Fitting a helical minibinder to a lipid-recognition domain

How does a small protein grip a surface where oily side chains lie beside charged ones? It must shield the oily groups from water while leaving each charge a partner or a way out to solvent. That is the problem posed by the strands and loops of our target, an MD-2-related lipid-recognition domain-containing protein from the fabid plants.

Target sequence: MSDKKADYDVEVKGVEIYPDPIARGQPATFSIAATTGKALSGGKLAIDVSYFGWHIHSETHDLCGETTCPVSVGDFVIAHSQVLPGFTLPVSYSLKMKMFDGNKHELTNITFGFDIGFGSSVADS

Starting binder, 83 residues in three helices: DLEAKREFIRAQAELAEALEQGADDPREAYEEAVDRMERAFERIIREMEDDEERAERYRRRYRRFMRRFRRLFEEYLRRVRAR

Every structure and effect described here comes from a computed prediction of the interface, not from measurement.

At the start, all three binder helices gather around the target's aromatic Tyr51, Phe52 and Trp54. The first and third also cover a second nonpolar patch, formed by target Pro90, Val91 and Phe118, and binder Glu20 pairs with target Arg24. Each variant is made from the best design so far, the working design, and compared with it.

What happens when I44M in the second helix arrives with E75R and Y76W in the third? The variant comes out ahead in the prediction. Binder Met44 rests on target Trp54, as isoleucine did. Where Glu75 had no steady partner, Arg75 lies against target Pro21 and hydrogen-bonds to the backbone of target Asp20. Binder Trp76 keeps the tyrosine's contact with target Phe118 and adds a hydrogen bond to the backbone of Gly119. The new bonds may help anchor these loops, but no single swap can take the credit. All three enter the working design.

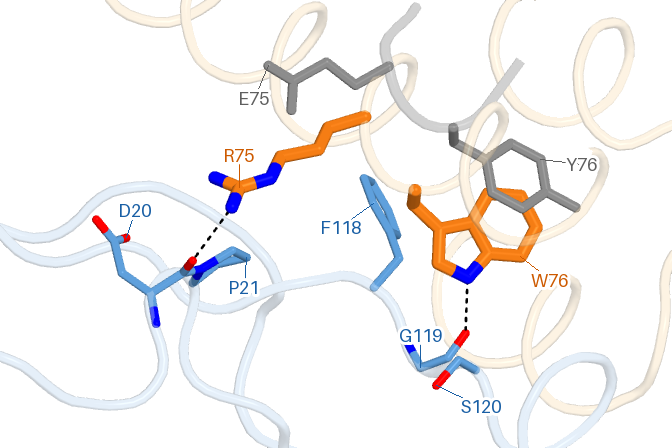
Y76W and E75R near target Asp20, Pro21, Phe118 and Gly119, with old side chains gray, new ones orange and target residues blue. In every panel, a dashed line is a polar contact in that particular model; the discussion ignores those that don't recur across predictions.

What about K5L, which removes a charge from the first helix? It is strongly disfavored by the calculation. Binder Lys5 lies against target Trp54, whereas the leucine variant cannot be placed on the target with confidence. Lysine offers an aromatic ring both a long carbon chain and a positive tip, and leucine may lack the reach or the charge needed here.

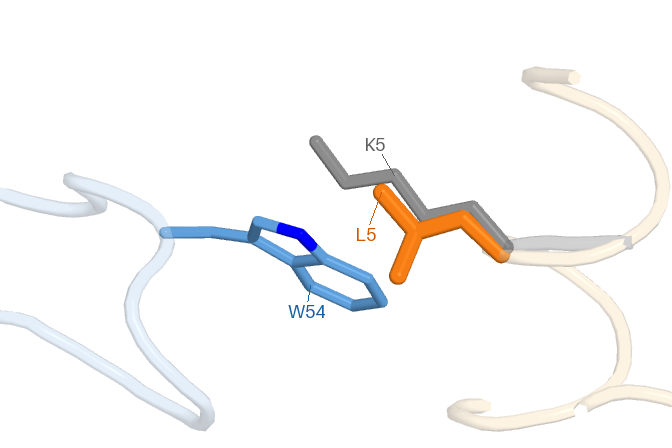
K5L beside target Trp54, with the variant laid onto the earlier design's pose.

How does L72V, a shortening in the third helix, fare? It falls far behind in the prediction. Binder Leu72 nestles among target Pro21, Val91, Asp115 and Phe118, and valine loses touch with Pro21 and Val91. Binder Arg68 gains a hydrogen bond to target Ser92 and a salt bridge with Asp115, but these apparently cannot repay the lost nonpolar packing.

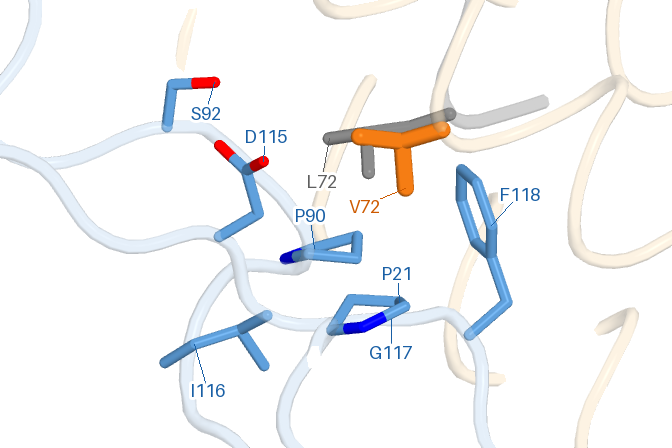
L72V among target Pro21, Ser92, Asp115 and Phe118.

And if the swap there is L72A? The calculation strongly disfavors it, and no reliable arrangement of the complex emerges. Alanine offers only a methyl group, presumably too little to span the space that leucine fills between target Pro21, Val91 and Phe118.

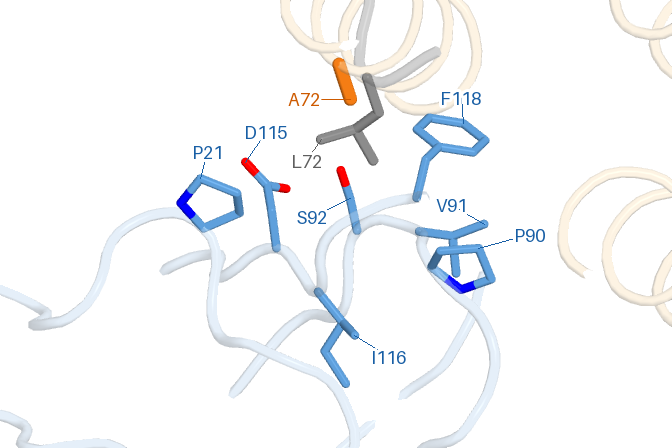
L72A with target Pro21, Val91, Asp115 and Phe118.

What does F65N do, trading a ring for an amide in the third helix? This variant comes out behind in the prediction. Binder Phe65 touches target Tyr51, Phe52 and Val91. Asparagine keeps the aromatic neighbors and hydrogen-bonds to Tyr51, but lets go of Val91. Elsewhere, binder Ile9 loses target Tyr51, binder Phe69 loses Val91, and binder Arg75 loses its backbone hydrogen bond. The added polar bond seems a poor exchange for the ring's broad surface.

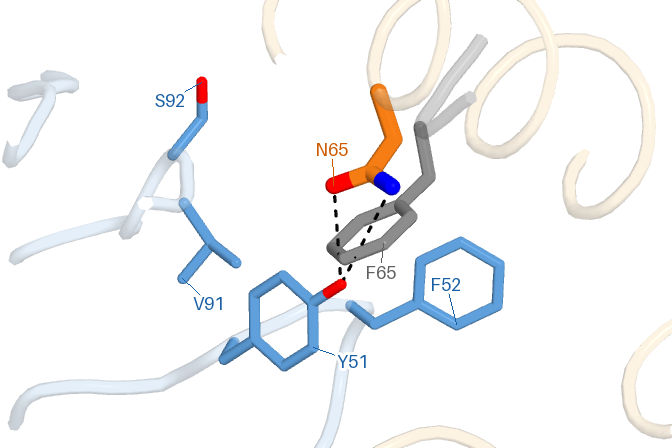
F65N beside target Tyr51, Phe52, Val91 and Ser92.

Does I9L, which moves a side-chain branch in the first helix, make a difference? It puts the design far behind in the prediction. Binder Ile9 sits against target Tyr51 and Trp54, and with leucine the binder's placement becomes uncertain. These side chains are alike in size and oiliness, so shape is the likely issue, though the contacts do not explain so large an effect.

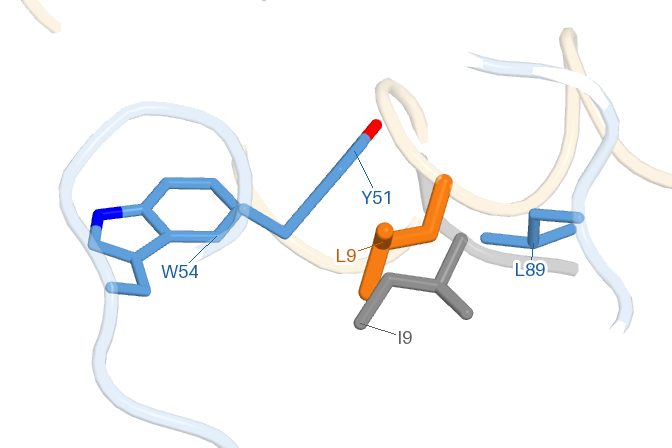
I9L near target Tyr51, Trp54 and Leu89.

Where does Y58M, in the third helix, leave us? About level in the prediction, so the working design keeps Tyr58. Methionine leans on target Phe52 just as tyrosine does, which suggests that a flexible nonpolar chain can stand in for the ring at this position.

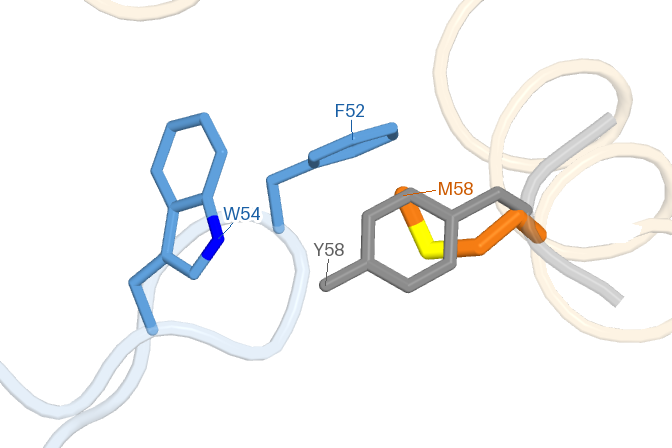
Y58M with target Phe52 and Trp54.

What comes of combining E20Q in the first helix with L72V and V80M in the third? The combination is strongly disfavored by the calculation and yields no trustworthy pose. Glutamine removes the charge that binder Glu20 presents to target Arg24, valine shortens the well-surrounded Leu72, and methionine replaces a valine that only grazes target Ala123 and Asp124. Since L72V alone falls far behind, it could account for the result, and the other swaps cannot be judged separately.

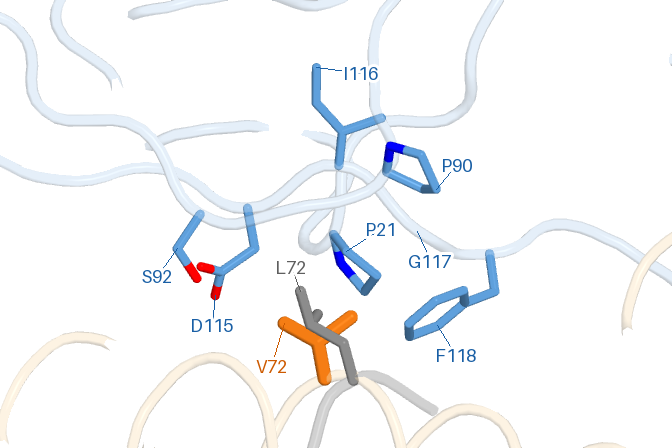
The L72V swap of this variant, near target Pro21, Asp115 and Phe118.

Suppose the swap is E20D, keeping the charge on a shorter chain: what then? The calculation favors it. Binder Asp20 retains the salt bridge with target Arg24 and gives up the glutamate's contact with target Gly119. A shorter chain has less freedom to lose when it pairs, which may be the advantage, although no new contact explains it. E20D joins the working design.

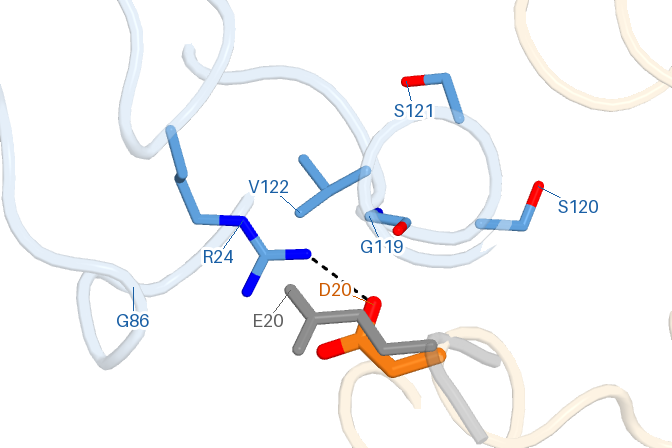
E20D near target Arg24, Gly119 and Ser120.

How does the third helix take a larger side chain, L72Y? The variant lands far behind in the prediction, with no dependable placement on the target. Tyrosine's rigid ring and hydroxyl may not fit where leucine meets target Pro21, Val91, Asp115 and Phe118. Taken with valine and alanine, this points to a space closely matched to leucine.

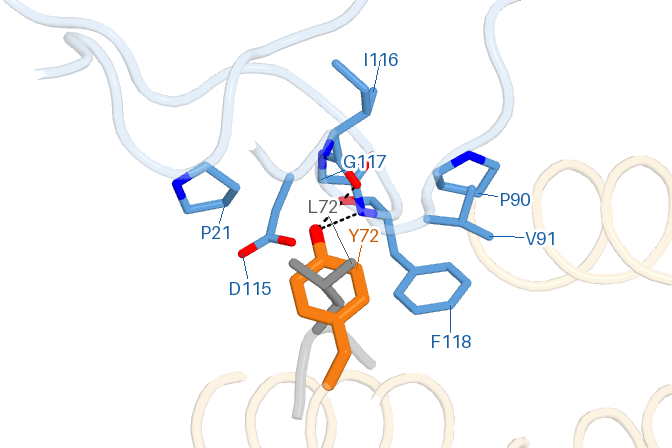
L72Y among target Pro21, Val91, Asp115 and Phe118.

What does F65N do now that the binder carries Asp20? It is again disfavored by the calculation. Asparagine once more gains a hydrogen bond to target Tyr51 and loses Val91. This time binder Ile9 picks up target Leu89, while binder Arg61 slips off target Gly53. The surrounding changes differ between the two attempts, so the shared loss of nonpolar cover on Val91 is the likelier cause.

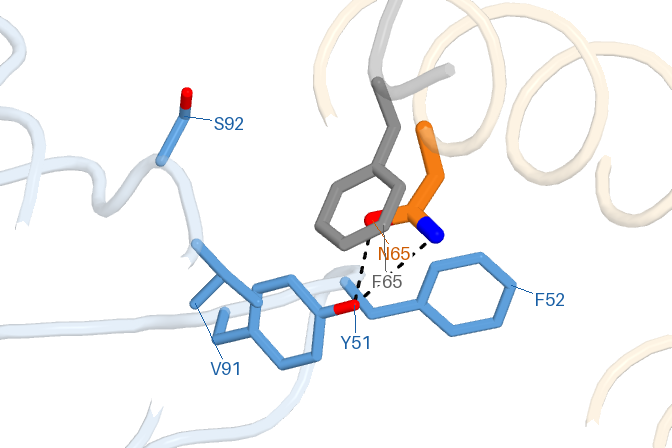
F65N with target Tyr51, Phe52, Val91 and Ser92.

What follows from F8Q in the first helix? This variant comes out far behind in the prediction. Binder Phe8 meets target Tyr51, Phe52 and Trp54 together, and with glutamine the modelled complex is too uncertain to read. A flexible amide, costly to strip of water, is probably a poor substitute for a ring among rings.

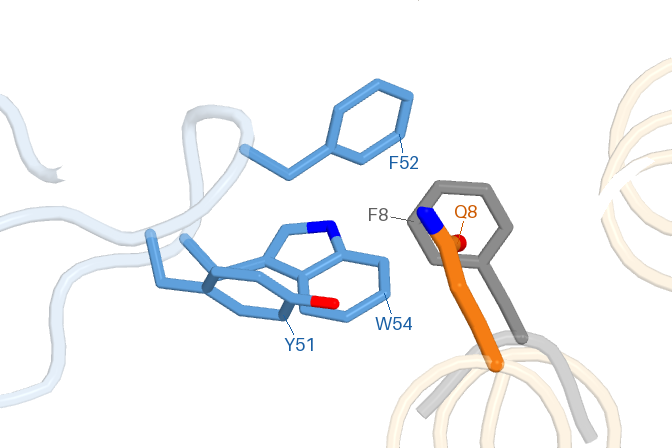
F8Q beside target Tyr51, Phe52 and Trp54.

Which way does D20H, in the same helix, move the design? It drops behind in the prediction. The salt bridge from binder Asp20 to target Arg24 disappears, and the largely neutral histidine merely brushes target Ser121. Binder Phe8 and Ile9 also lose target Trp54. The result is consistent with a preference for negative charge opposite the arginine.

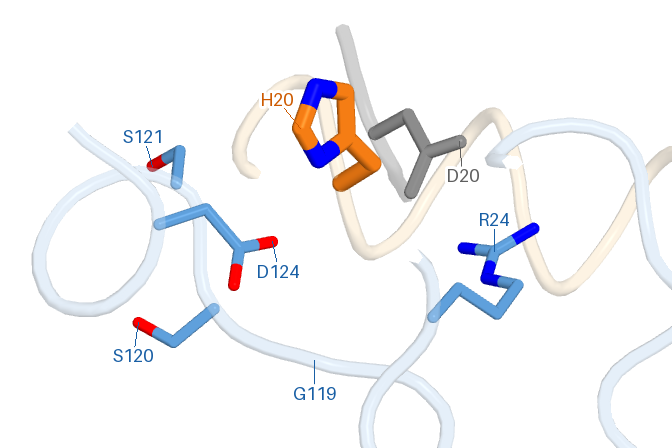
D20H near target Arg24, Ser121 and Asp124.

What of L15M, one nonpolar residue for another in the first helix? The calculation disfavors it. Both side chains rest against target Phe118, so the contacts leave the difference unexplained. Perhaps branched leucine presents a firmer surface than flexible methionine.

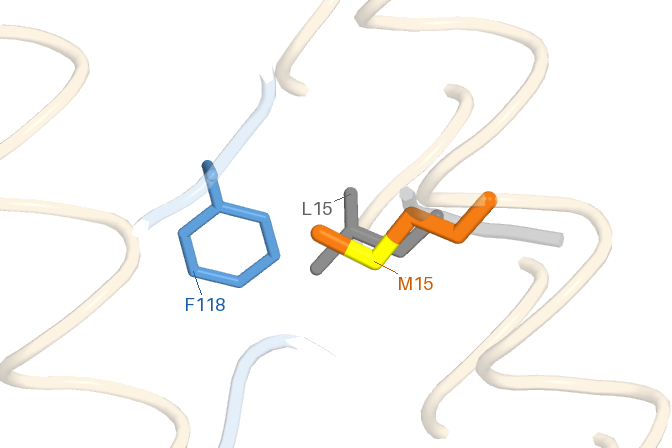
L15M beside target Phe118.

How does A16H, at the next binder position, compare? It comes out behind in the prediction. Alanine's methyl sits against target Pro90, whereas histidine meets target Phe118 instead. Binder Gln12 also loses target Val91, and binder Arg68 loses target Ser92. A small residue here may be what lets the helix lie close to the loop.

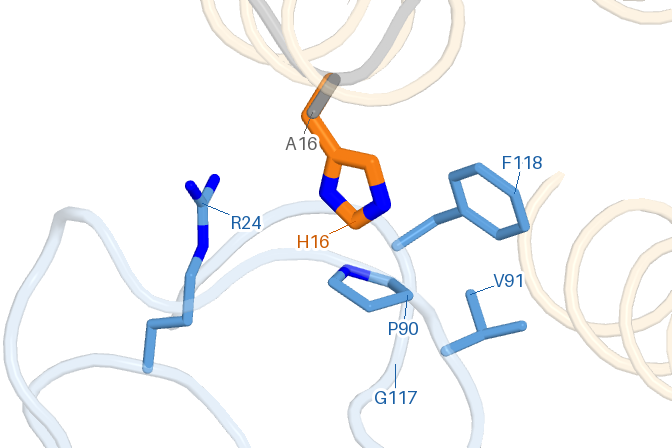
A16H with target Pro90, Val91 and Phe118.

What happens with Q12V, which replaces an amide in the first helix with a short, branched hydrocarbon? It is favored by the calculation. Binder Gln12 hydrogen-bonds to target Tyr51 and touches both it and Val91, while valine settles against target Leu89 and Pro90. Binder Phe8 loses target Tyr51 and Phe52, and binder Ile9 loses Tyr51 too. A nonpolar match with the loop appears to outweigh these losses, and Q12V is carried forward.

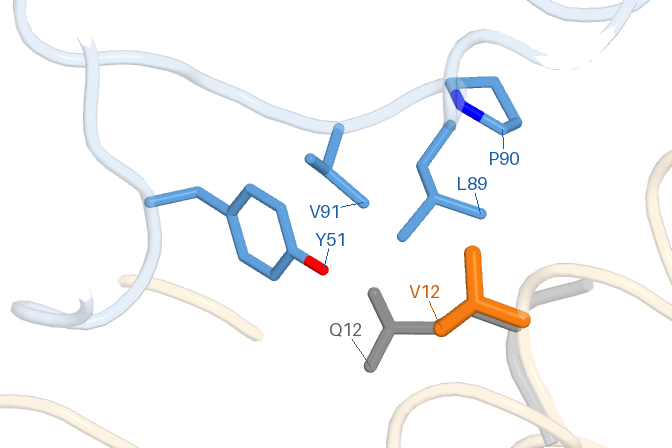
Q12V among target Tyr51, Leu89, Pro90 and Val91.

That variant is the best overall. With Q12V, E20D, I44M, E75R and Y76W, it comes out far ahead of the starting binder in the prediction, and its interface is modelled with confidence.

Final sequence: DLEAKREFIRAVAELAEALDQGADDPREAYEEAVDRMERAFERMIREMEDDEERAERYRRRYRRFMRRFRRLFERWLRRVRAR

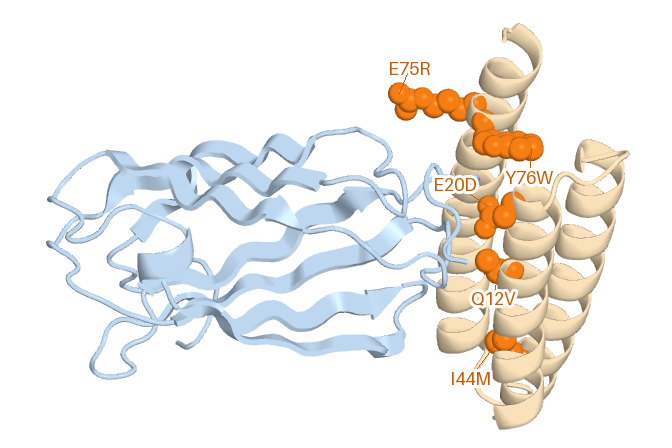
The whole final complex, with the target pale blue, the binder pale orange and the side chains that differ from the start as orange spheres.

So what does this target want from a binder? The predictions favor closely fitted nonpolar cover on both patches. Target Trp54 is met by binder Lys5, Phe8, Ile9 and Met44, and target Phe52 by binder Phe41, Tyr58, Arg61, Tyr62 and Phe65, with methionine also tolerated at 58. Target Phe118 is surrounded by binder Leu15, Leu19, Phe69, Leu72, Phe73 and Trp76. Against the target's Leu89 and Pro90 loop, the preference is for small nonpolar residues, valine at binder position 12 and alanine at 16.

Among polar contacts, the predictions favor a short acid at binder position 20, facing target Arg24. Binder Arg75, bonded to the target backbone, is favored as part of a group with Met44 and Trp76. In the binder, they argue against resizing Leu72, putting amides in place of Phe8 or Phe65, or placing histidine at 16 or 20. They also warn against treating greasy side chains as interchangeable, since leucine at 5 or 9 and methionine at 15 all come out behind.